# Side-chain choices in a minibinder for a Eubacterium redox protein

The starting design is a 74-residue minibinder that lays its second and fourth helices against the target, a probable redox protein of the C_GCAxxG_C_C family from Eubacterium.

Target sequence: MENQVKEALQYYAKGYTCAQAVMCAYADEMDIDKTIFYKMAEGFGGGCGGMQEICGAVSAAFAIISFHYSDGNLDDGKSMRKTYAKIREAAGLFKEEFGSIVCKEVLDGNKPQAFKCGKKVRVAAEIVDRIITNNQLN

Starting design: GLSPLEQLKVMYKNVEKVPDKGFMKLFQDVVVIPIMNEDPDIKKESLKVLRKMKKTFPNHADRVQKFIEYVEAN

Predicted structure:
Amino acid sequence: MENQVKEALQYYAKGYTCAQAVMCAYADEMDIDKTIFYKMAEGFGGGCGGMQEICGAVSAAFAIISFHYSDGNLDDGKSMRKTYAKIREAAGLFKEEFGSIVCKEVLDGNKPQAFKCGKKVRVAAEIVDRIITNNQLN
Amino acid sequence: GLSPLEQLKVMYKNVEKVPDKGFMKLFQDVVVIPIMNEDPDIKKESLKVLRKMKKTFPNHADRVQKFIEYVEAN
């Protein structure tokens, strides 16, 4: 089993935004073309388009969790409450580590900009693995 | 398997053998280690590897320097 946390950090090192790094690390496991995830995640960098709102690594984590918990039933979806509960759980874990899911509330202005979200990328991917592994065990 | 510190020491010995086209793979492998491991010995050894990489790969020196600054700050 490949370590998606390591892959996310390797993508981040390559120059991907924090959102792209987390999202693309799960593309193979989800059987989705990595280019699709690269494009889809780009706008969430810098806390959604550079606005420093919700953290891009967290946004990517939410998207991956949503994919794994949604029933995908286009005609009669019944998974929303379960998916929302898992998103709140993920947000809670991130807040325990960093105090907030909002970039401007957690950023340290003294850190180098190119890699300042490295720990956030790591933790976001660790939270994804924890939460989607629980679904697979159930 | 090699501990993170042992991996860094092996990387240190082998940096100059890596061709320019191998820079990114080596850099990716080095970046992971100090972000995953908050240990002063790992921080020190990571900086040794990165400084040797900056010298060995002048075309990538700016990228390597930015990560050196991250490691020094954390």

Binder helix 2 runs along target L9, Q10 and A13 and reaches G118 and R122, while binder E38, in the following loop, pairs with target K119. Helix 4 covers the target from P112 to K116, and both helices touch target F115.

Every structure and binding effect here is a computer model's presumably sensible estimate, and none is measured. Each variant is built from and compared with the incumbent, the best design so far. Substitutions are always in the binder.

## F27->Y

Q: What does F27->Y do in helix 2?

A: It is predicted to be strongly deleterious. F27 rests against target A13 and F115, whereas the tyrosine variant cannot be placed reliably. The added hydroxyl may suit this nonpolar contact poorly.

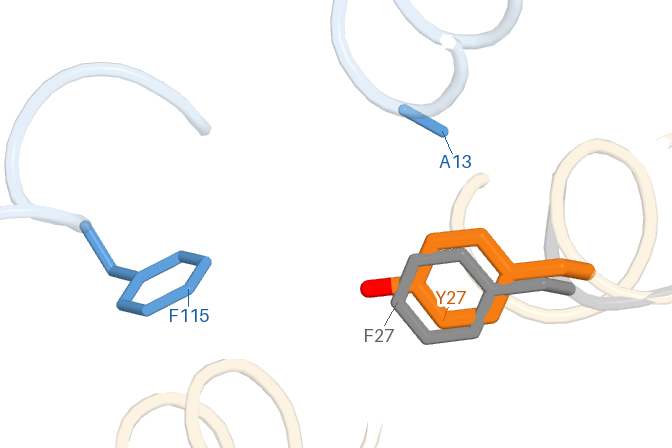
F27->Y beside target A13 and F115, with the old side chain gray, the new one orange and target residues blue. Only one of the repeated predictions is pictured each time, with dashes for its possible hydrogen bonds; the description keeps to bonds found in a majority of the models.

## A73->K

Q: How does A73->K fare at the end of helix 4?

A: Predicted affinity is about unchanged, so the starting design stays. Alanine only grazes target P112, and the longer lysine reaches target Q113 without evident benefit.

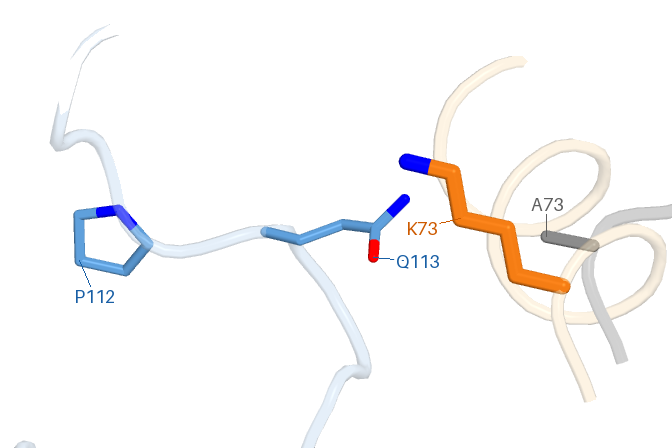
A73->K near target P112 and Q113.

## A73->Y

Q: What about an aromatic ring there, with A73->Y?

A: Predicted affinity rises, and this variant becomes the incumbent. Where alanine hardly reaches the target, tyrosine lies along its loop at N110, K111 and P112 and hydrogen-bonds to its D108. The broad ring and polar tip plausibly both contribute.

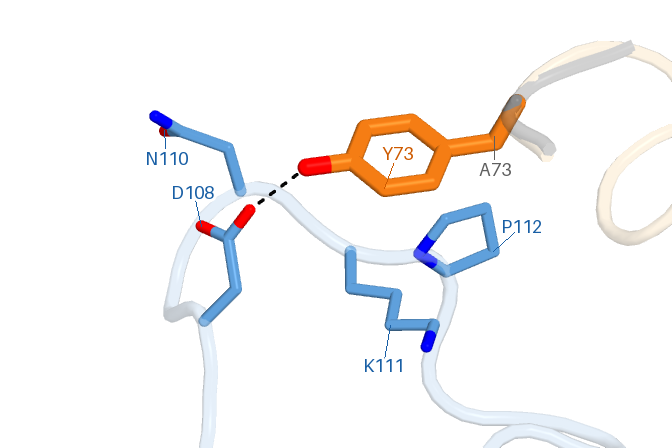
A73->Y with target D108, N110, K111 and P112.

## F67->L/N74->Q

Q: What follows from F67->L/N74->Q?

A: The pair is predicted to be deleterious and is dropped. Leucine keeps phenylalanine's contact with target F115, but Q74 loses N74's faint touch on target K111, and binder R63 loses its hydrogen bond to the target's A13 backbone. Leucine may cover F115 less well, though neither substitution is isolated.

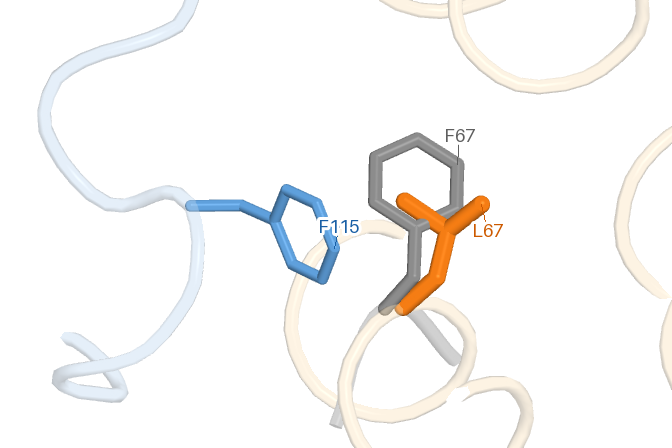
F67->L beside target F115.

## F27->Y/E38->W

Q: How does the binder respond to F27->Y/E38->W?

A: Predicted affinity falls steeply. Y27 still meets target A13 and F115, but tryptophan gives up E38's salt bridges to target K119 and R122 and finds no lasting partner. Binder K66 and Y70 also lose contact with target F115 and K116, respectively. Either substitution could contribute.

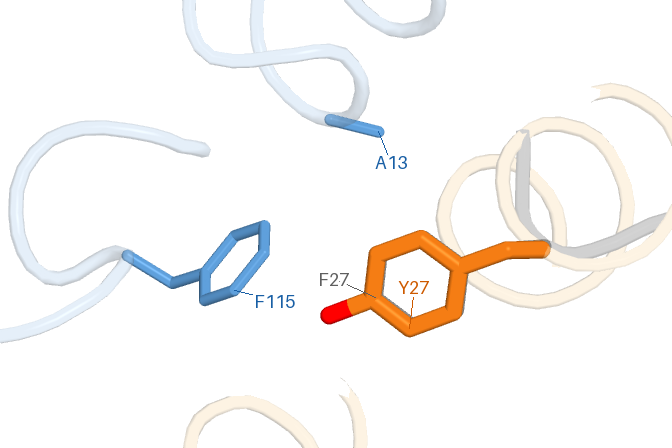
F27->Y with target A13 and F115.

## P34->A/R63->Y

Q: What is the effect of P34->A/R63->Y, in helices 2 and 4?

A: It is predicted to be beneficial, and both substitutions are carried forward. R63 hydrogen-bonds to the target backbone at A13 and K14; tyrosine bonds at A13 and G15 and also leans on target F115. Binder D29 loses its hydrogen bond to target Q10. Position 34 makes no stable contact either way, but replacing proline may steady the helix, so the credit cannot be assigned.

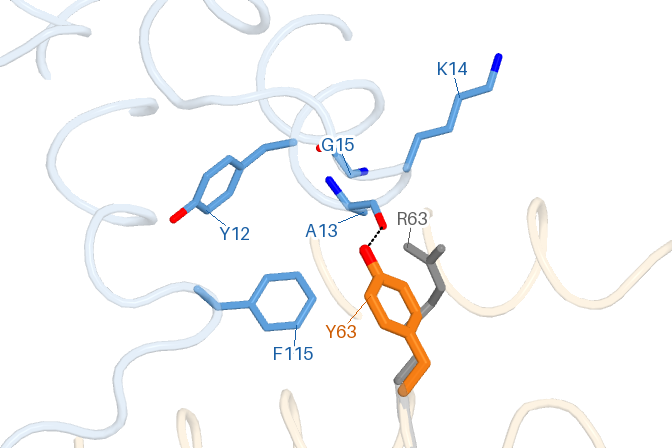
R63->Y among target Y12, A13, K14, G15 and F115.

## I35->D

Q: What happens when I35->D puts an acid near target K119 and R122?

A: A large fall in affinity is predicted. Isoleucine nestles against target L9, G118 and R122, and its backbone hydrogen-bonds to R122. With aspartate, no dependable bound arrangement emerges, perhaps because burying a charge against leucine is costly.

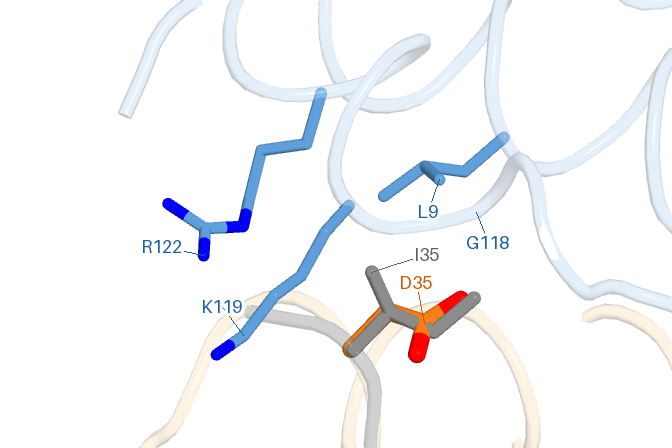
I35->D with target L9, G118, K119 and R122.

## I35->E

Q: How does the longer acid of I35->E compare with isoleucine?

A: It too is predicted to be strongly deleterious. Glutamate keeps the backbone hydrogen bond and touches target L9 and G118, but no longer packs against R122 and forms no salt bridge. The site appears to prefer a nonpolar group despite the positive charges nearby.

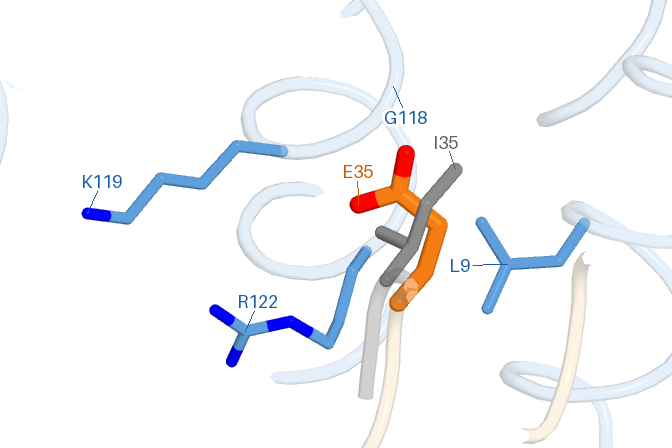
I35->E with target L9, G118, K119 and R122.

## I35->L/K66->F

Q: What comes of the hydrophobic pair I35->L/K66->F?

A: Predicted affinity drops sharply. Leucine retains isoleucine's contacts except the packing against target R122, and F66 meets target A114 and F115 just as lysine does. These small differences do not readily explain so large a loss.

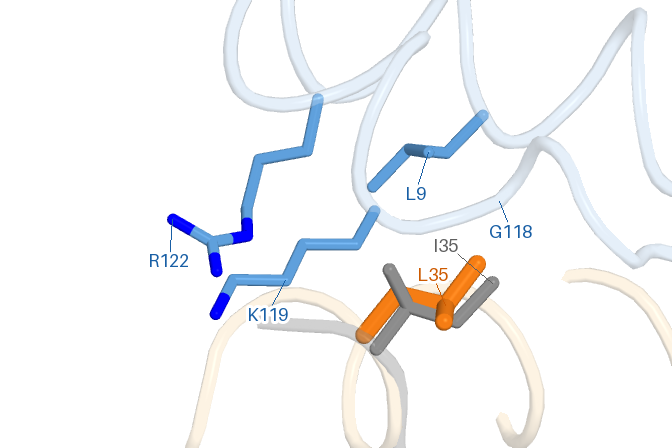
I35->L near target L9, G118, K119 and R122.

## E38->Q/F67->Y

Q: Where does E38->Q/F67->Y leave the design?

A: It falls far below the incumbent in predicted affinity. E38 pairs with target K119 and R122 and F67 touches target F115, but the variant has no trustworthy placement. The lost charge, the added hydroxyl or both may be responsible.

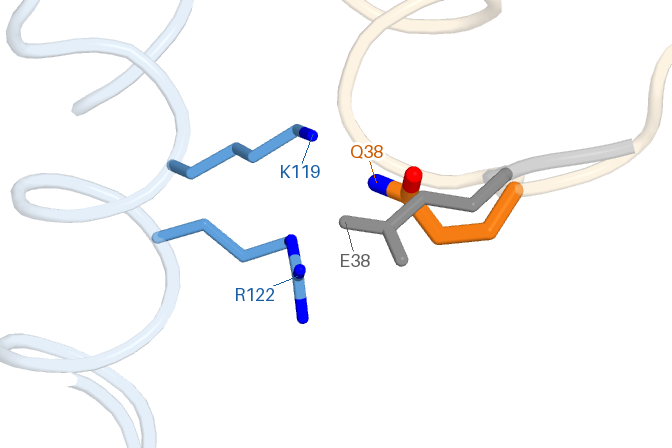
E38->Q beside target K119 and R122.

## Y73->L

Q: What does Y73->L change?

A: It is predicted to be neutral, and tyrosine stays. Leucine keeps neither the hydrogen bond to target D108 nor steady contact with target N110, K111 and P112. The contacts do not explain this tolerance, which cautions against treating those of Y73 as essential.

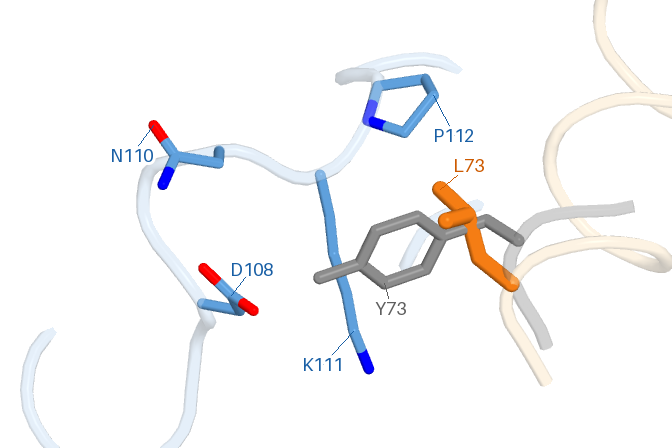
Y73->L with target D108, N110, K111 and P112.

## Y63->K/Y73->E

Q: How do charges fare in place of two rings, in Y63->K/Y73->E?

A: Predicted affinity falls. K63 keeps the hydrogen bond to target A13 but loses target G15 and F115, while E73 trades tyrosine's loop contacts for a salt bridge to target K116. Since position 73 tolerates leucine, position 63 is a plausible cause, though glutamate may carry its own cost.

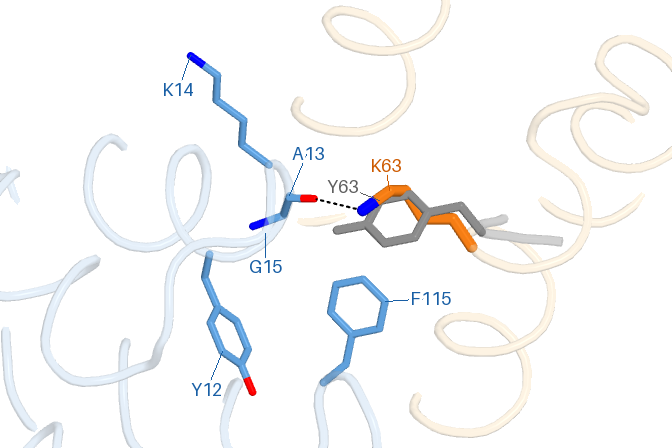
Y63->K among target Y12, A13, K14, G15 and F115.

## E38->N/F67->Y

Q: What is expected of E38->N/F67->Y?

A: The combination is predicted to be strongly deleterious. In place of E38's salt bridges and F67's contact with target F115, there is no reliable complex to inspect. Both amides at position 38 come with F67->Y, so the causes remain entangled.

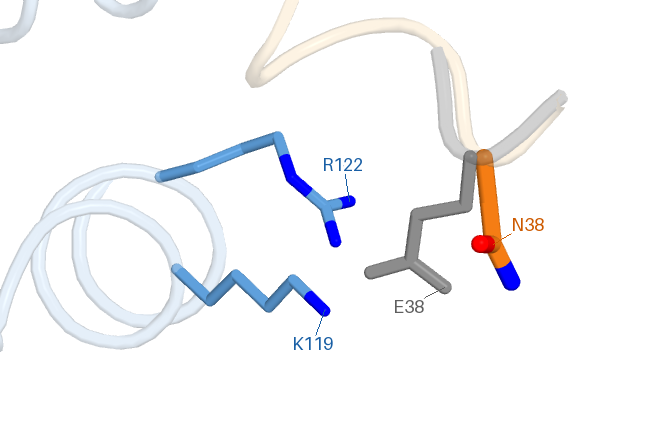
E38->N beside target K119 and R122.

## F23->W/I35->F

Q: What happens with the larger side chains of F23->W/I35->F?

A: Predicted affinity rises, making this the incumbent. F35 keeps isoleucine's contacts with target L9 and G118 and the backbone hydrogen bond to R122, while its packing shifts from target R122 to K119. The ring may fit well along that lysine's hydrocarbon stem. Neither residue at position 23 steadily touches the target, but tryptophan could help through the binder's fold.

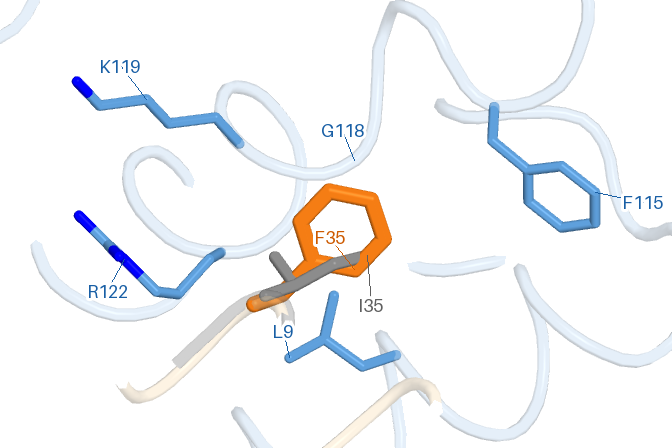
I35->F with target L9, F115, G118, K119 and R122.

## M24->E/F27->M

Q: How does M24->E/F27->M affect binding?

A: Predicted affinity falls a long way. E24 touches target K14 as methionine does, without a salt bridge, while M27 loses target F115 and only brushes A13. Binder Q28 and V32 gain some packing, but Q28 loses its hydrogen bond to target Q10, binder Y63 and K66 lose contacts, and binder E38 approaches the like-charged target E97. Together these changes suggest a shifted interface.

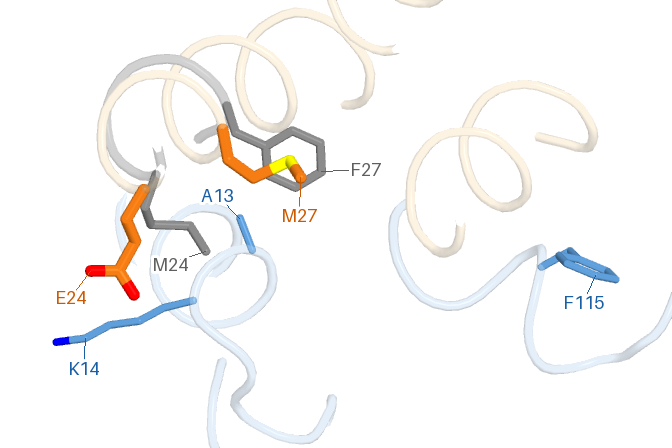
M24->E/F27->M with target A13, K14 and F115.

## F27->Y with W23 and F35

Q: What does F27->Y do in the present incumbent?

A: It is predicted to be deleterious. Tyrosine keeps phenylalanine's contacts with target A13 and F115, but F115 now meets binder V31 and F35 instead of Y63 and K66. Y63 also gains a hydrogen bond to the target's K14 backbone. The hydroxyl seems to be accommodated only through a less favorable fit.

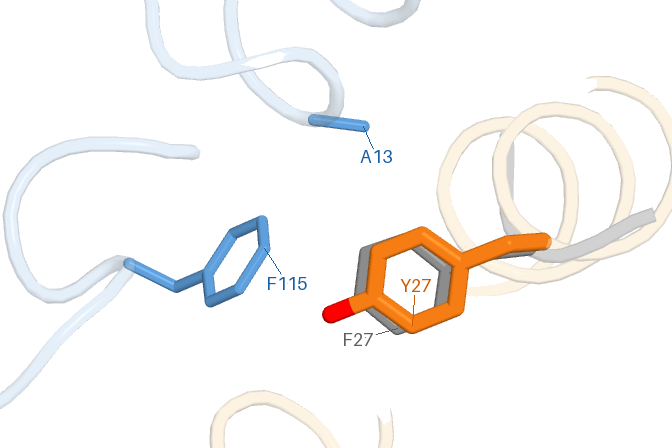
F27->Y near target A13 and F115.

## V32->K/Y70->R

Q: What results from adding positive charges with V32->K/Y70->R?

A: The pair is predicted to be strongly deleterious, and the incumbent stands. V32 sits against target K6 and L9, and Y70 against target F115 and K116, whereas the variant's placement is uncertain. Repulsion from those lysines and lost packing are both plausible.

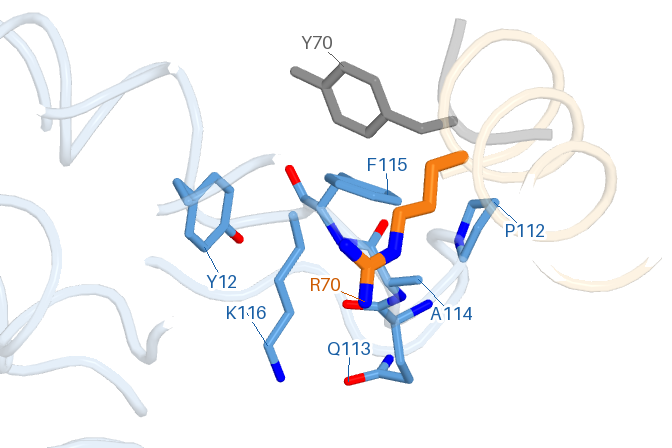
Y70->R overlaid on the earlier design's pose, with target Y12 and P112 through K116.

## The resulting design and what the target favors

The best design carries F23->W/P34->A/I35->F/R63->Y/A73->Y. Its interface is confidently modelled, and it is predicted to bind far better than the start.

Final sequence: GLSPLEQLKVMYKNVEKVPDKGWMKLFQDVVVIAFMNEDPDIKKESLKVLRKMKKTFPNHADYVQKFIEYVEYN

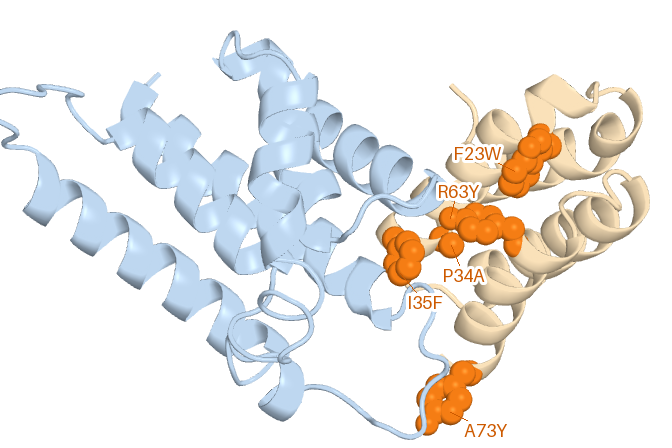
The whole final complex, with the target pale blue, the binder pale orange and side chains that differ from the start as orange spheres.

The predictions favor aromatic rings around target F115, supplied by binder F27, Y63, F67 and Y70. The clearest evidence is at position 27, where phenylalanine is preferred to tyrosine. At position 63, tyrosine combines packing with hydrogen bonds to the target backbone, though its gain comes together with alanine at 34. Position 73 is more forgiving: tyrosine improves on alanine, yet leucine does about as well as tyrosine.

Around target L9, the favored design places nonpolar V32, F35 and M36, with F35 accompanied by W23. It also keeps E38 opposite target K119 and R122, although that acid is only ever replaced alongside another substitution.

The predictions argue most directly against an acid at binder position 35 and an added hydroxyl at 27. Paired substitutions also suggest avoiding loss of the charge at 38, replacement of F67, and positive charges at 32 and 70, which face target lysines.